# Editing an antibody Fv against ferredoxin

The target was ferredoxin: MGDRWHVEVDRSVCIGSAQCVHHAPDGFRLDTGRQSHPADPETDANESILAAAESCPVEAIVITLLGSGEPVFPPEE

The starting Fv, with its heavy chain (HC) and light chain (LC) each numbered sequentially: VH: DVQLQESGPSLVKPSQTLSLTCSVTGDSIRRLGWSWIRKFPGNRLEYMGYVRRFGGNTYNPSLKSRISITRDTSKNQYYLDLNSVTTEDTATYYCANTHQGYWGQGTLVTVSA VL: DIVLTQSPATLSVTPGNSVSLSCRASQSIYETLHWYQQKSHESPRLLIKAADLLESGIPSRFSGSGSGTDFTLSINSVETEDFGMYFCQQFVKHQETFGGGTKLEIK

All structures and binding changes here were predicted by computation, not measured.

## The CDR3 loops and HC CDR2

When HC Q100H was introduced into the starting design, predicted binding held steady. Both glutamine and histidine hydrogen-bonded to the backbone of ferredoxin's Val13. The ring also packed against target Val13 and Ile15, without evident benefit. Only improvements were carried forward, so the starting design remained the parent sequence.

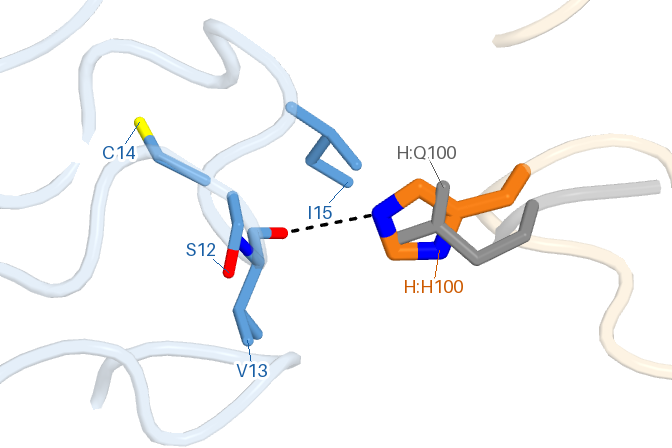
HC Q100H, with the old side chain in gray, the new one in orange, and target Ser12, Val13, Cys14 and Ile15 in blue. Each close-up shows one of several predicted models, with close polar atoms joined by dashes; a bond that most other predictions lack is treated as absent in the text.

The next candidate tried LC K93Y, and modelled binding stayed level. Neither lysine nor tyrosine kept up a contact with ferredoxin from this CDR3 position.

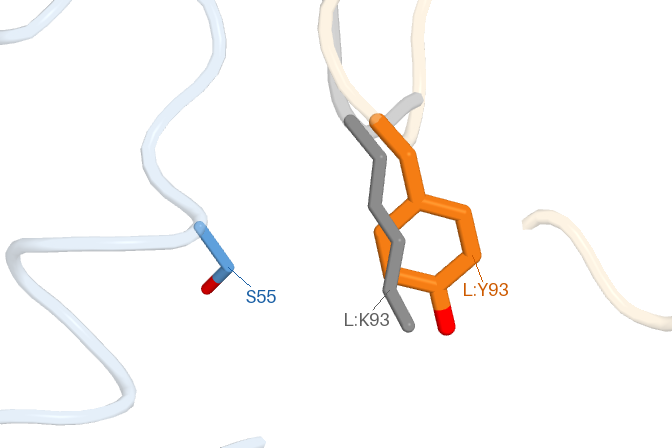
LC K93Y with target Ser55.

Following HC R52K, the Fv was expected to bind about as tightly as the parent sequence. Arginine had packed against target Glu59 and formed a salt bridge with it, while the shorter lysine kept only the packing. That salt bridge therefore seemed dispensable, at least with a positive charge still nearby.

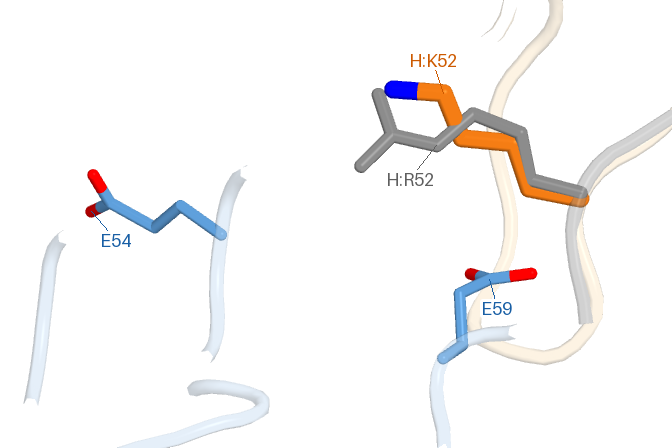
HC R52K with target Glu54 and Glu59.

HC F54Y was predicted to leave binding essentially unchanged. Phenylalanine had rested against target Glu59, Phe73 and Pro74, with a backbone hydrogen bond to Glu59. Tyrosine gave up that bond and the Phe73 contact, and LC His94 stopped packing against Glu59, all at no apparent cost.

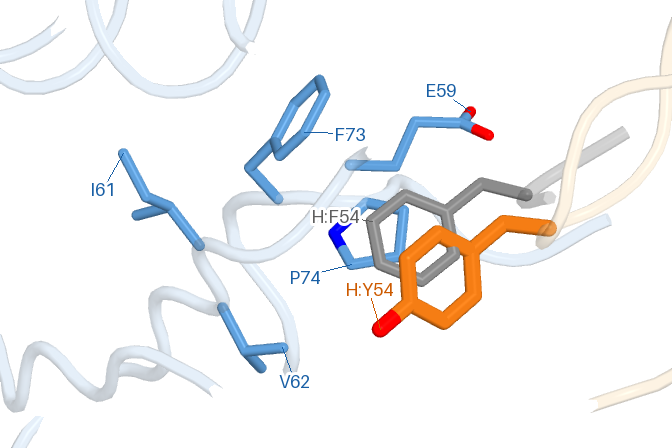
HC F54Y with target Glu59, Phe73 and Pro74.

## The LC loops around target Gln19 and Arg34

In CDR1, LC E31L raised predicted binding, and this candidate became the parent sequence. Glutamate had hydrogen-bonded to His22 in a ferredoxin helix, whereas leucine only grazed target Ser17, Ala18 and Arg34. HC Phe54 also lost its backbone hydrogen bond to target Glu59. The contacts did not explain the gain, though a nonpolar side chain may be easier to shield from water here.

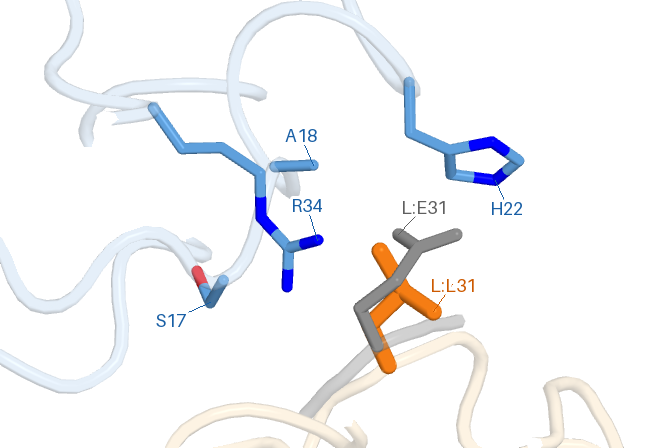
LC E31L with target Ser17, Ala18, His22 and Arg34.

When LC V92Y was added, computed binding improved, and the edit was kept. Valine had made no lasting contact from CDR3, but the longer tyrosine reached Gln19 on the target helix. LC Thr32 switched from hydrogen-bonding with that glutamine to packing against it, HC His99 packed against target Ile15, and HC Phe54 regained its backbone bond to target Glu59. The benefit may have come from the ring's reach, these wider adjustments, or both.

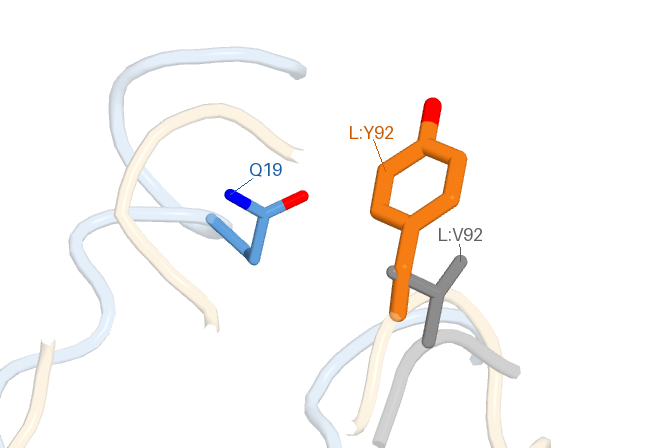
LC V92Y with target Gln19.

With LC A50T, binding held steady in the model, and alanine stayed. This CDR2 residue already hydrogen-bonded to target Arg34 through its backbone. Threonine added hydrogen bonds to Arg34 and the Gly16 backbone, and packed along the target loop from Ile15 to Ser17. Burying a hydroxyl has a cost, which may have cancelled the new interactions.

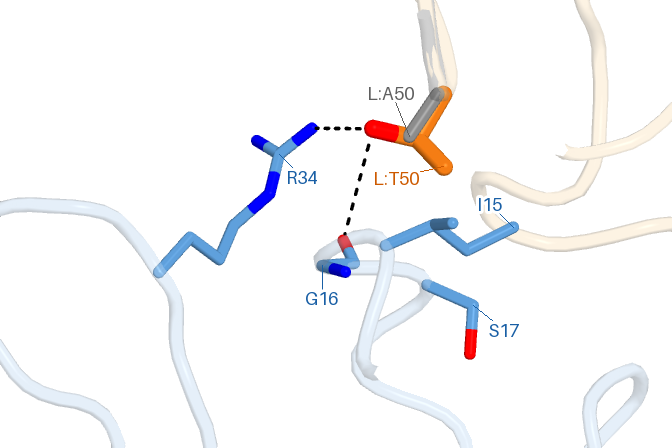
LC A50T with target Ile15, Gly16, Ser17 and Arg34.

Following LC L31N, the Fv was expected to bind far less tightly, so leucine was retained. In the parent sequence, LC Leu31 by now packed against target Arg34, while asparagine merely brushed target Ser17, Ala18 and Gln19. Leucine had outperformed both a charged and a neutral polar residue, suggesting that this position favored hydrophobic character and that removing glutamate's charge was not enough.

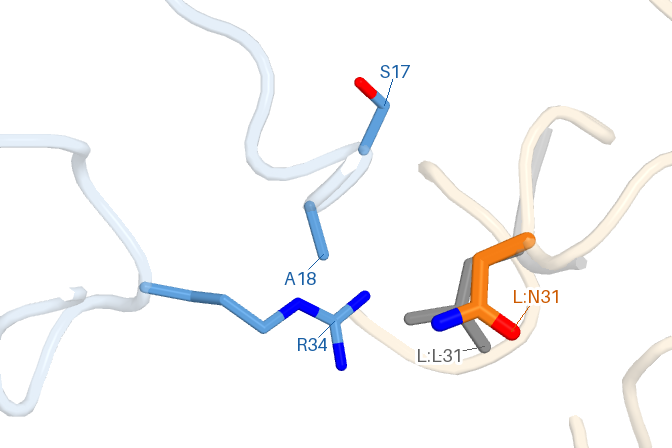
LC L31N with target Ser17, Ala18 and Arg34.

## Around target Pro57, Glu59 and Gln19

LC F91Y was predicted to strengthen binding and joined the parent sequence. Both rings packed against Ile15 and Pro57, nonpolar residues on separate ferredoxin loops, and the added hydroxyl showed no hydrogen bond to the target. HC His99, however, gained packing against Pro57. Tyrosine may have helped indirectly, by settling the two CDR3 loops around this patch.

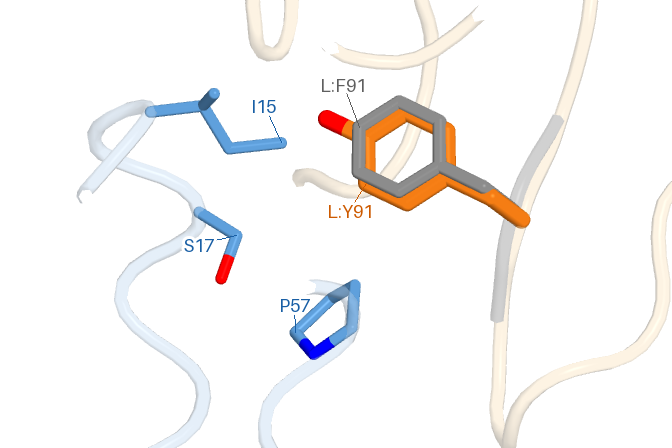
LC F91Y with target Ile15, Ser17 and Pro57.

Tried on this updated parent sequence, HC F54Y again kept predicted binding steady and was not adopted. Tyrosine now hydrogen-bonded to the backbone of target Glu59, replacing the bond from phenylalanine's own backbone. As before, it lost target Phe73, and LC His94 lost its packing against Glu59. Either aromatic ring appeared adequate.

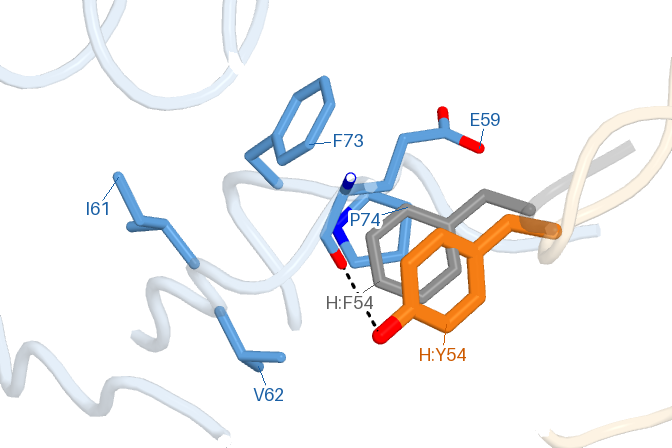
HC F54Y with target Glu59, Ile61, Val62, Phe73 and Pro74.

When LC T32H was introduced, modelled binding declined sharply, and the candidate was discarded. Histidine kept threonine's packing against target Gln19 and added a hydrogen bond to it, but contacts shifted across the interface. LC Tyr30 lost its hydrogen bond to target His22 and gained packing against Ala18. LC His94 traded packing against target Glu59 for Ser55, HC His99 lost target Pro57, and HC Arg52 gained a bond to the backbone of target Glu54. The bulkier ring plausibly nudged the Fv into a poorer overall fit.

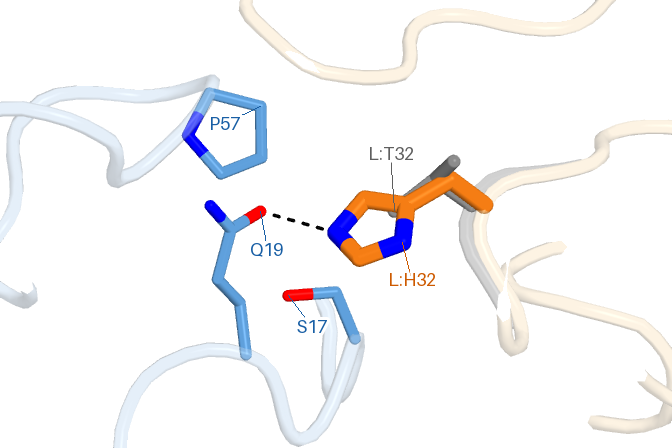
LC T32H with target Ser17, Gln19 and Pro57.

Another candidate tried LC L33V next door, and computed binding stayed level. Neither side chain engaged ferredoxin consistently, which fit a position facing into the antibody. Leucine stayed.

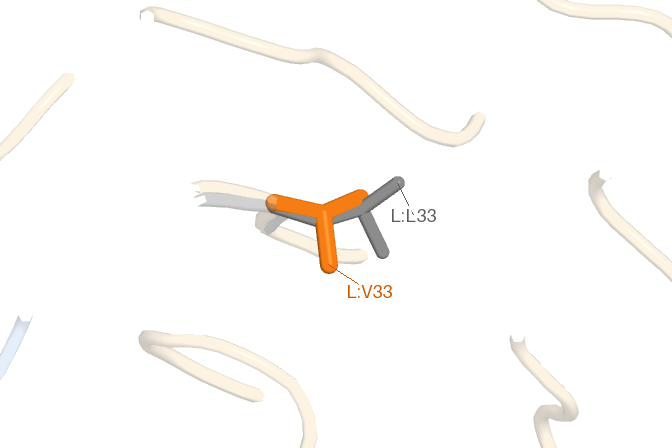
LC L33V, with no target residue close enough to be drawn.

## The CDR2 loops of both chains

Following HC R53L, the Fv was expected to bind less tightly, and arginine was retained. It had formed a salt bridge with target Asp10 and a side-chain hydrogen bond to the backbone of target Glu59. Leucine could make neither, keeping only the packing and its own backbone bond to Glu59. HC Arg31 picked up a salt bridge to Asp10, apparently without making up for a long, charged side chain that linked two target loops.

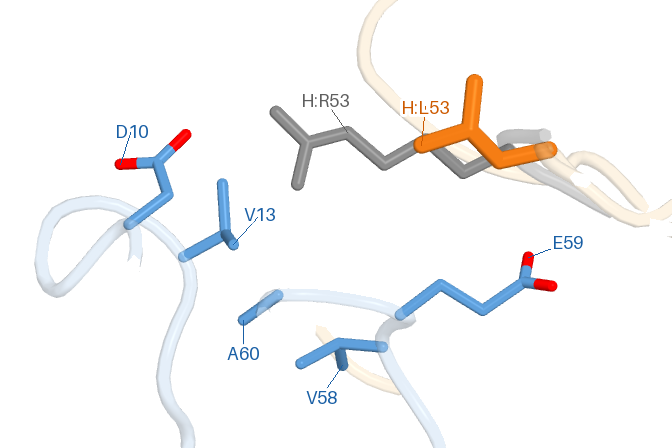
HC R53L with target Asp10, Val13, Val58 and Glu59.

LC L53I was predicted to leave binding about the same and was not carried forward. Isoleucine packed against target Gly16 and Arg34 just as leucine had, so the branching of this aliphatic side chain seemed to matter little.

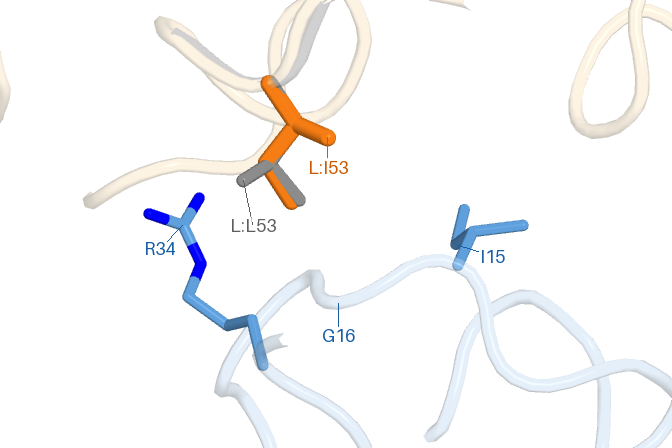
LC L53I with target Ile15, Gly16 and Arg34.

HC Y50A kept modelled binding steady, leaving the parent sequence as it was. Tyrosine had only skimmed target Pro57, and alanine made no stable contact. HC Arg53 and Phe54 gained packing against target Asp10 and Val62, respectively, while LC His94 lost it against target Glu59. The large ring apparently contributed little.

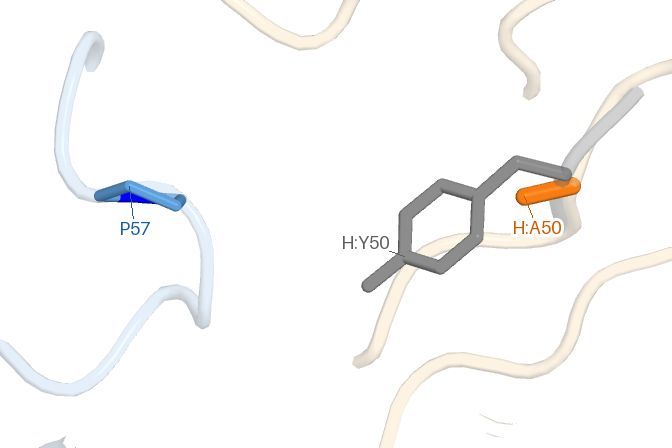
HC Y50A with target Pro57.

When LC L53H was introduced, predicted binding declined, and leucine stayed. Its packing against target Gly16 and Arg34 gave way to histidine's glancing contact with target Gly33 and Arg34. Since isoleucine had been tolerated, this site probably suited an aliphatic side chain better than a flat, polar ring.

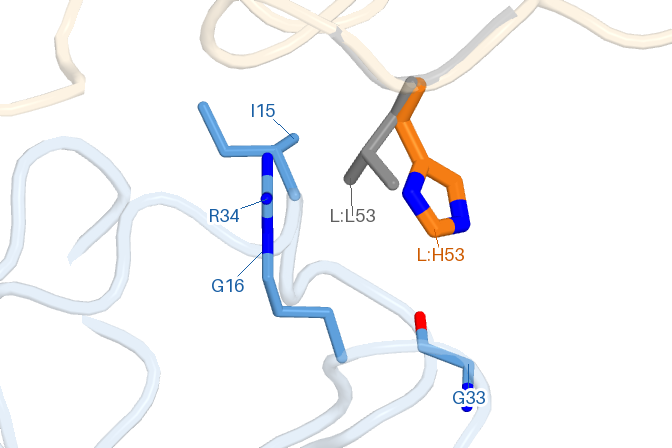
LC L53H with target Gly16, Gly33 and Arg34.

## The whole interface

The best design combined LC E31L/F91Y/V92Y and was predicted to bind far better than the starting Fv.

Its sequence was: VH: DVQLQESGPSLVKPSQTLSLTCSVTGDSIRRLGWSWIRKFPGNRLEYMGYVRRFGGNTYNPSLKSRISITRDTSKNQYYLDLNSVTTEDTATYYCANTHQGYWGQGTLVTVSA VL: DIVLTQSPATLSVTPGNSVSLSCRASQSIYLTLHWYQQKSHESPRLLIKAADLLESGIPSRFSGSGSGTDFTLSINSVETEDFGMYFCQQYYKHQETFGGGTKLEIK

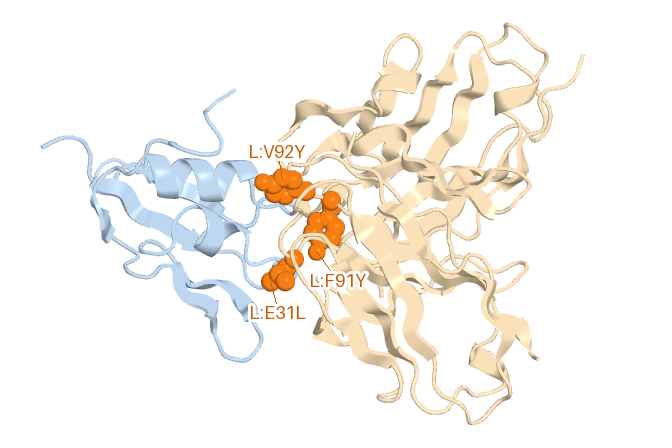
The final complex, with ferredoxin in pale blue, the Fv in pale orange and the side chains of LC E31L/F91Y/V92Y as orange spheres.

Against ferredoxin's acidic Asp10 and Glu59, the predictions favored arginine at HC 53, while accepting either arginine or lysine at HC 52 and either phenylalanine or tyrosine at HC 54. The target's nonpolar Ile15 and Pro57 were covered by HC His99 and a ring at LC 91, preferably tyrosine.

Around target Arg34, which paired with LC Asp52, the predictions favored aliphatic side chains: leucine at LC 31 and leucine or isoleucine at LC 53. Near target Gln19, they favored compact threonine at LC 32 and tyrosine at LC 92. Neither LC Leu31 nor Tyr92 held a firm target contact in the final model, so their benefit may have been partly indirect.

The choices to avoid, by these predictions, were polar residues at LC 31, histidine at LC 32 or LC 53, and an uncharged replacement such as leucine for HC Arg53. Extra contacts alone, as at HC 100 and LC 50, were not enough to raise predicted binding.